The starting design is an antibody Fv that sits across strands and loops of a DUF961 domain-containing protein from Bacilli. The three CDR loops of its heavy chain (HC) make most of the contact, with a little from the light chain (LC).

Target: MKITMTEAVVKESFGDILYIGCEVKREYDRELPELERPIKSATVTVGAEKYDKSIEIKLEADEKGAIHLPNVKKFAKVKMTDFIYDPKAKANTFSGGDSGETTAWGTLNENFTATTVQAVNPADKLADENGEKNK

Starting Fv: VH: EVQLVESGAEVKKPGSSVKVSCKASGYNSKFYLIHWVRQAPGQGLEWMGGILHMYGEKYYAQKFQGRVTITADESTSTAYMELSSLRSEDTAVYYCARSFFSSPSKMDVWGQGTTVTVSS VL: QSALTQPASVSGSLGQSVTISCTGTSSDIGGYNGVSWYQQHPGKAPNLMIYETTRSSGVSNRFSGSKSGNTASLTISGLQAEDEADYYCSSADSNNRVVFGGGTKLTVL

Computed backbone of the complex, before any changes:
């Protein structure tokens, strides 16, 4: 079940959101310089005022298939567009036999996606394409 | 429970140094600044500097540049403030306080203060 | 570098309202960093009352904050004896340096 993370929900649950960095994975293409290779995926790491873990946000392509990298100074206050929380509970088991002594535990995979991650304060934008540099 | 616990009171001679500690607990200190704010007897609050714990980014008030050193030990969640070349006017209560990095003046948790007395 | 400017003292009778001003510059109060208000009783650490217009948890709605240009204001309505304290404003400049006002002693008559 996907949960739309409105600005009100983000403010109440997480507080301020702080940009940490972006990890960019690119398609392999030996005929292009690394930075000119098409973007395969991008994951933004943010910190939250009211949450004790770093949050990883997978960037979704826009309707034209483009992934928009953040153009934001490290530690800037940010906001997200189309911010979705898609938590997935996973049951884990370990068993020495099929119905005997089974140990079971749950994990919660907290999946976050967004279309963009943007500076709240325009002064926190980078002057140029530095968002691609995963800094 | 979020807490900042400072080291005990100090009595120092002029010309010496003092190092005050501030141990943080009950929150993820990675994205928070730890500030040092002092208050001389009968006087106002004076910001000395701060540190962003995990990343080691340091910020100093111009007045204290060269005399104050702020450090942190991430493994113990402890920040330190060292003030050198002490004078009698450095007699004050020294507070540590935290703020989230995006809102530096929003110091929502304070230590109880460390009294430093500089006398001959 | 410069302290924010506050009146040295203000007073008001029980049940009245008072406003404490805090004047800075375009690089602090007039900038993008928010304004904080602290209450300090004698012998105690400062206590954050308001950031911008948002009250800290447990702070009475009698306290409100506002800002216009380079001046921020703290308004306390329905004054009570416990409101007698020192009040400090604070902001930060574009270099993440925090500044405090000189403080205002509030006397409740």
């Amino acid at each position: 079940m996907k949960i739309t993370m409105t600005e009100a929900v983000v403010k109440e649950s997480f507080g301020d959101i702080l940009y940490i960095g972006c990890e960019v994975k690119r398609e392999y293409d030996r005929e292009l310089p690394e930075l000119e290779r098409p973007i395969k995926s991008a994951t933004v790491t943010v910190g939250a005022e009211k949450y004790d873990k770093s949050i990883e946000i997978k960037l979704e392509a826009d309707e034209k298939g483009a992934i928009h990298l953040p153009n934001v100074k490290k530690f800037a206050k940010v906001k997200m567009t189309d911010f979705i929380y898609d938590p997935k509970a996973k049951a884990n088991t370990f068993s020495g036999g099929d119905s005997g002594e089974t140990t079971a535990w749950g994990t919660l995979n907290e999946n976050f996606t967004a279309t963009t991650v943007q500076a709240v304060n325009p002064a926190d934008k980078l002057a140029d394409e530095n968002g691609e540099k995963n800094k | 429970e979020v807490q900042l616990v400072e080291s005990g009171a100090e009595v120092k001679k002029p010309g010496s140094s003092v190092k005050v500690s501030c141990k943080a607990s009950g929150y993820n200190s990675k994205f928070y600044l730890i500030h040092w704010v002092r208050q001389a007897p009968g006087q106002g609050l004076e910001w000395m500097g701060g540190i962003l714990h995990m990343y080691g980014e340091k910020y100093y008030a111009q007045k204290f540049q060269g005399r104050v050193t702020i450090t942190a030990d991430e493994s113990t969640s402890t920040a330190y403030m060292e003030l050198s070349s002490l004078r009698s006017e450095d007699t004050a209560v020294y507070y540590c306080a935290r703020s989230f990095f995006s809102s530096p003046s929003k110091m929502d948790v304070w230590g109880q203060g460390t009294t430093v007395t500089v006398s001959s | 570098q410069s302290a924010l400017t506050q009146p040295a003292s203000v007073s008001g009778s029980l049940g009245q309202s008072v406003t404490i001003s805090c004047t800075g510059t375009s690089s602090d109060i007039g900038g993008y960093n928010g304004v904080s208000w602290y209450q300090q009783h004698p012998g105690k650490a400062p206590n954050l009352m308001i950031y911008e217009t948002t009250r800290s948890s447990g702070v009475s709605n009698r306290f409100s904050g506002s800002k216009s240009g380079n001046t921020a204001s703290l308004t306390i309505s329905g004054l009570q004896a416990e409101d007698e304290a020192d009040y400090y404003c604070s902001s930060a400049d574009s270099n993440n340096r925090v500044v405090f006002g000189g403080g205002t002693k509030l006397t409740v008559l």

Antibody residues are marked HC or LC, and unmarked residues are the target's; numbering is sequential along each chain. HC F31 lies against L18, I20 and G47, and HC F100 against D16, L18, A48 and E49. HC L52, HC Y55 and HC F101 gather around F75, while LC Y32 meets N121 and P122. HC K106 forms a salt bridge with E49, and hydrogen bonds link HC N28 to the D52 backbone, HC Y32 to the E49 backbone and HC S102 to D16.

All structures and binding effects here are a prediction model's presumably sensible guesses, not measurements. Each mutant is built on, and compared with, the best design so far, called the incumbent.

HC F101G with LC S94D is predicted to bind better and becomes the incumbent. The aspartate hydrogen-bonds to N121 and rests against A123, where serine had no steady contact. The glycine only grazes L18 and F75, but removing the ring may let its neighbours settle: HC E57 now reaches F75, HC F100 reaches I17 and HC F31 reaches S54, although HC S102 loses its bond to D16. Neither substitution can be credited alone.

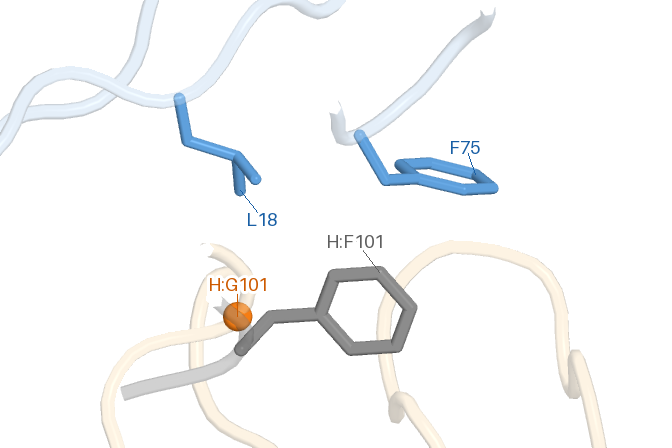
HC F101G beside target L18 and F75, with the old side chain gray, the new one orange and target residues blue. Only one of the repeated predictions is pictured each time, with dashes for its possible hydrogen bonds; the description keeps to bonds found in a majority of the models.

HC F31W gives a predicted loss. Tryptophan keeps the phenylalanine's contacts and adds D52 and K53, but HC F100 loses I17. The larger ring may shift the fit nearby, so touching more residues need not help.

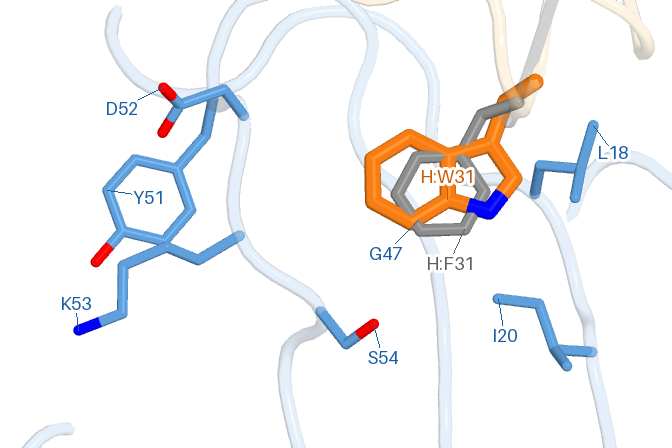
HC F31W with target L18, I20, G47 and Y51 to S54.

With HC F100H and LC Y32F, predicted binding is far weaker. The Fv cannot be placed reliably, so its new contacts are unknown. HC F100 spans D16 to L18 and G47 to E49 in the incumbent, and a smaller, more polar ring plausibly covers those segments poorly. Losing the LC hydroxyl may also contribute.

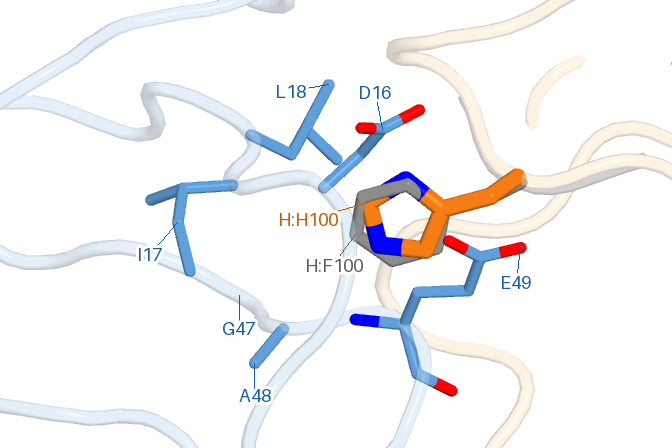
HC F100H laid onto the incumbent's pose, with target D16 to L18 and G47 to E49.

HC G101E with LC Y32G is a large predicted loss, also without a trustworthy placement. Glutamate would bring a charge close to hydrophobic L18 and F75, while glycine removes the ring lying against N121 and P122. Either could be costly.

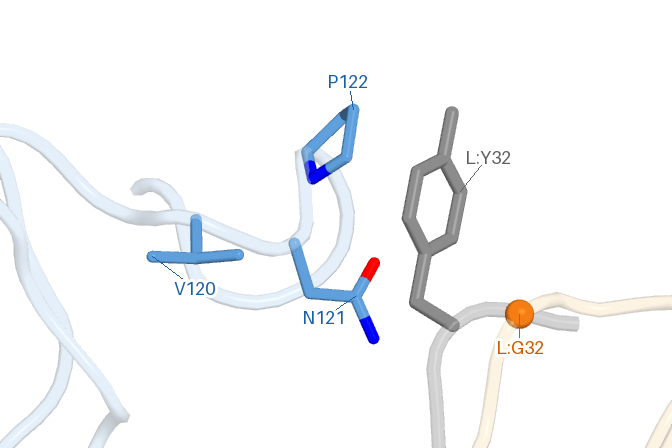
LC Y32G laid onto the incumbent's pose, with target V120, N121 and P122.

HC F100K is predicted to bind far worse. No dependable arrangement emerges, and here a single substitution is responsible. Lysine might seem suited to acidic D16 and E49, but a flexible, charged chain apparently cannot replace the broad, nonpolar face of phenylalanine.

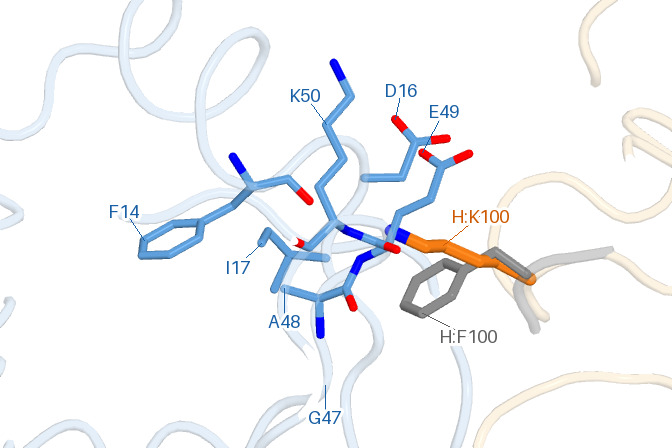
HC F100K laid onto the incumbent's pose, near target D16, I17 and G47 to K50.

HC K58A with LC Y32G weakens predicted binding. HC position 58 has no steady target contact before or after. The LC glycine loses P122 and only brushes N121, LC D94 lets go of N121 and A123, and HC E57 leaves F75. The tyrosine may steady this side of the interface, though an indirect effect of HC K58A is possible.

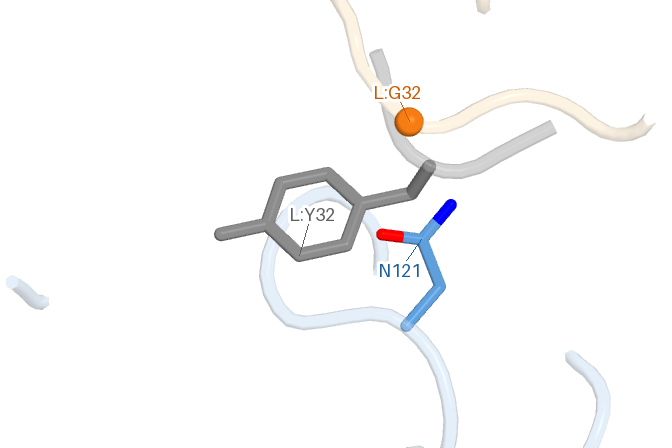
LC Y32G near target N121, with the incumbent laid onto the mutant's pose.

Pairing HC F100H with LC Y32H brings a large predicted loss. The complex is too uncertain to read contacts from. Both positions remain aromatic, which suggests that ring size or hydrophobicity matters at one or both.

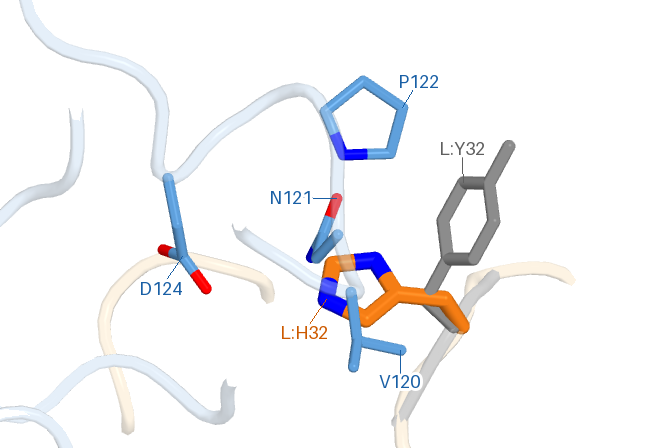
LC Y32H laid onto the incumbent's pose, with target V120 to P122 and D124.

LC Y32G with the reversion LC D94S leaves predicted binding about the same, and the incumbent stays. Serine gives up N121 and A123 for glancing contact with K73 and D124, but the glycine backbone now hydrogen-bonds to N121. HC F31 gains K53, while HC F100 loses I17 and HC S103 loses a bond to D16. The backbone bond may compensate, and the LC tyrosine appears dispensable in this combination.

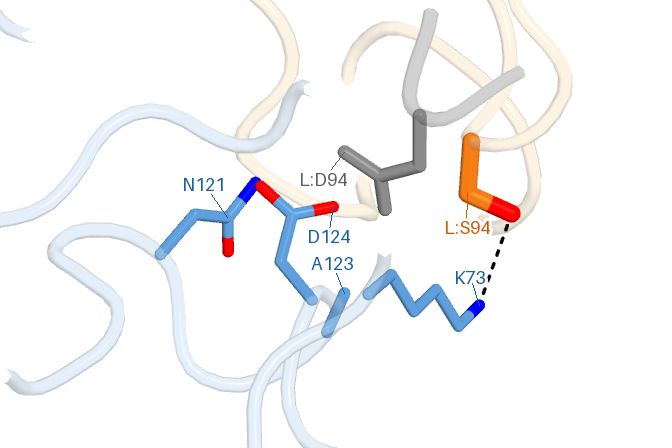
LC D94S with target K73, N121, A123 and D124.

HC M54S yields a predicted gain and is carried into the new incumbent. Neither methionine nor serine contacts the target steadily, so direct contacts do not explain it. Elsewhere, HC S102 gains a hydrogen bond to the I17 backbone; perhaps a small polar residue in CDR-H2 lets the loops seat differently.

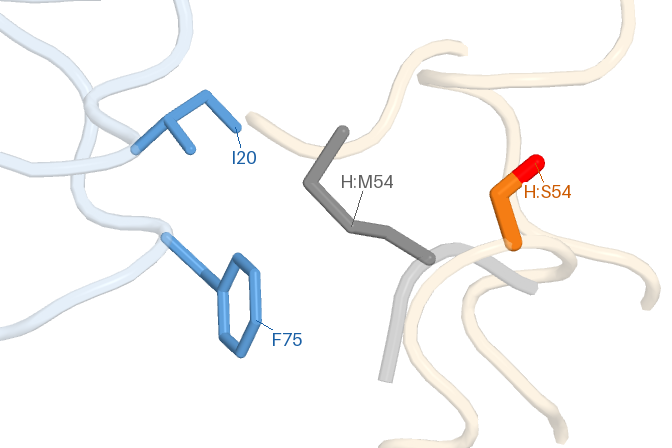
HC M54S with target I20 and F75.

For HC F100I, predicted binding is far weaker. The Fv again has no reliable placement. Isoleucine is nonpolar but shorter and branched, so hydrophobicity alone seems insufficient: the surface around L18 and G47 probably needs phenylalanine's flat shape and reach.

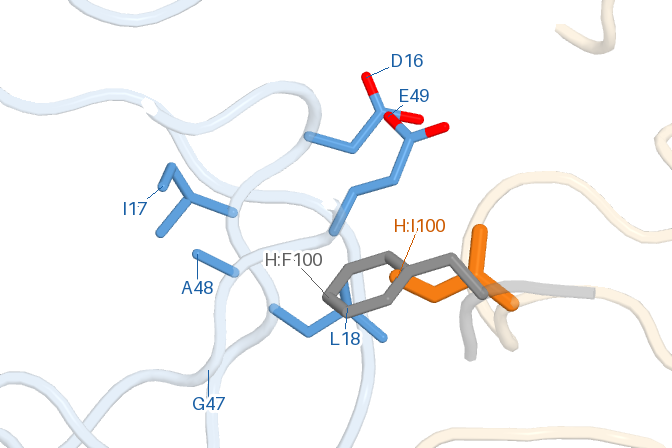
HC F100I with target D16 to L18 and G47 to E49.

HC F31Y with HC Y32K is predicted to bind about equally well and is not kept. The new tyrosine retains L18, I20 and G47 and hydrogen-bonds to S54. The lysine loses the bond to the E49 backbone, and HC N28 loses its bond to the D52 backbone. These effects may cancel.

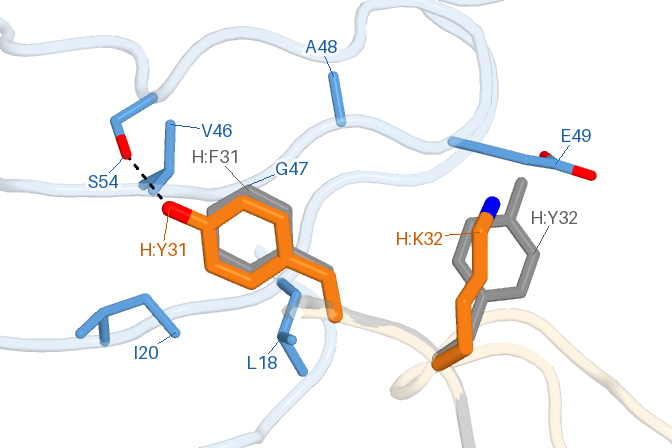
HC F31Y and HC Y32K with target L18, I20, G47, E49 and S54.

HC K30Q makes little predicted difference, leaving the incumbent in place. The lysine's hydrogen bond to S54 disappears, and glutamine finds no steady partner. That bond is probably worth little, as is common where water can substitute.

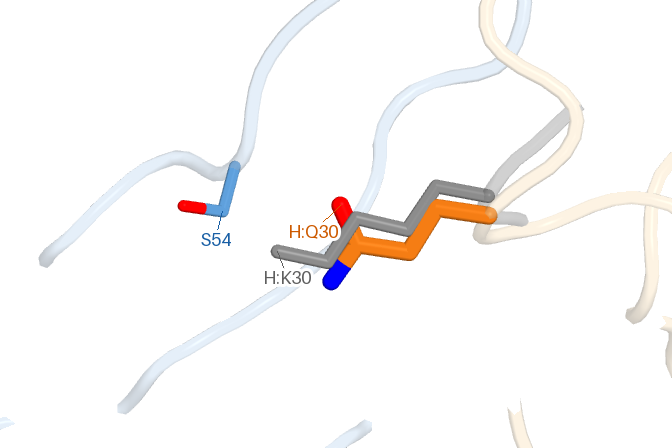
HC K30Q with target S54.

HC S102G with LC Y32N is predicted to bind worse. Glycine loses the serine's bond to the I17 backbone and only skims L18, F75 and K77. Asparagine hydrogen-bonds to N121 but no longer covers V120 and P122. HC F100 also loses G47, and a new bond from HC S103 to K77 apparently cannot make up the difference.

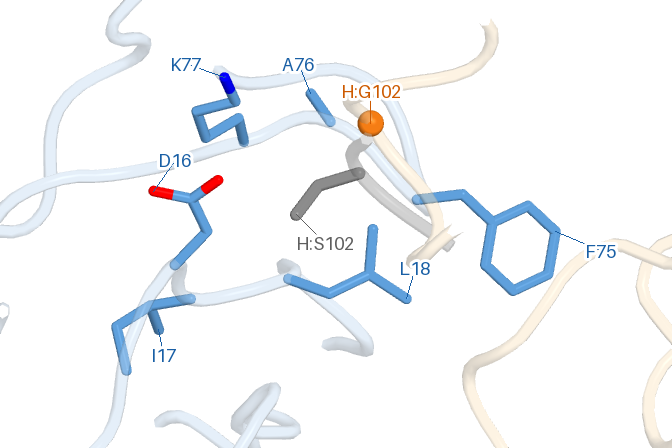
HC S102G with target D16 to L18 and F75 to K77.

HC N28H with HC Y55V produces a predicted loss. Histidine drops the bond to the D52 backbone, while valine still meets I20 and F75. HC Y27 gains bonds to the K50 and Y51 backbones, but HC Y32 and HC S102 lose their bonds to E49 and I17, and HC F100 leaves G47. This suggests a wider shift in fit, which either substitution could cause.

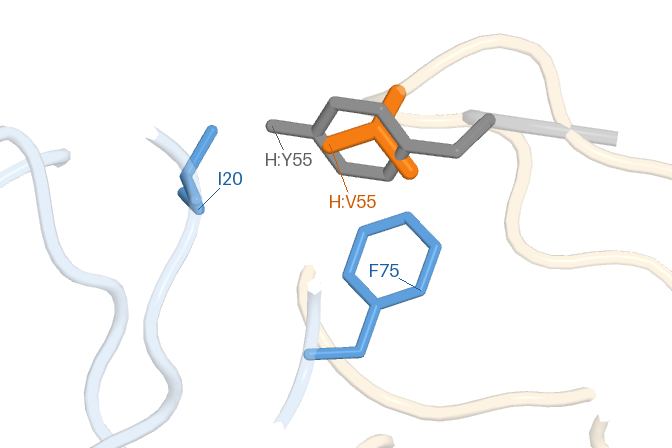
HC Y55V with target I20 and F75.

The best design overall carries HC M54S, HC F101G and LC S94D. It is predicted to bind far better than the start, with moderate confidence in the modelled interface.

Final Fv: VH: EVQLVESGAEVKKPGSSVKVSCKASGYNSKFYLIHWVRQAPGQGLEWMGGILHSYGEKYYAQKFQGRVTITADESTSTAYMELSSLRSEDTAVYYCARSFGSSPSKMDVWGQGTTVTVSS VL: QSALTQPASVSGSLGQSVTISCTGTSSDIGGYNGVSWYQQHPGKAPNLMIYETTRSSGVSNRFSGSKSGNTASLTISGLQAEDEADYYCSSADDNNRVVFGGGTKLTVL

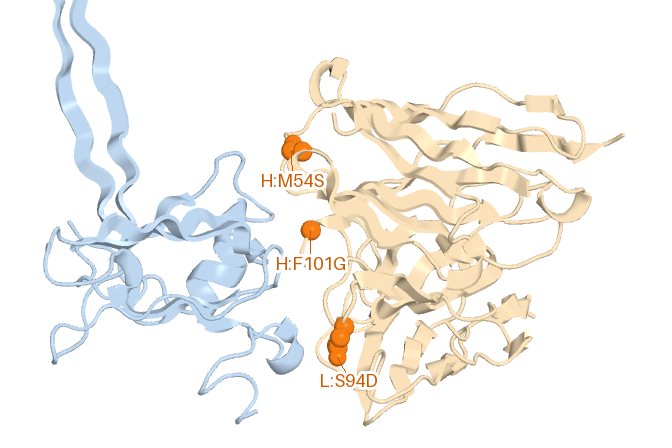
The final complex, with the target pale blue, the Fv pale orange and side chains that differ from the start as orange spheres.

Above all, the predictions favor phenylalanine at HC 100, spanning D16 to L18 and G47 to E49. They also favor a phenylalanine-sized ring at HC 31 against L18, I20 and G47, and small residues at HC 54 and HC 101, the latter gained together with LC D94. The best model keeps HC L52 and HC Y55 against F75, HC K106 paired with E49, and hydrogen bonds to the target backbone from HC N28, HC Y32 and HC S102. LC Y32 with LC D94 suits V120 to A123, although glycine with serine is predicted to do about as well. The predictions argue against lysine or isoleucine at HC 100 and tryptophan at HC 31, and, from paired substitutions only, against histidine at HC 100 and glutamate at HC 101.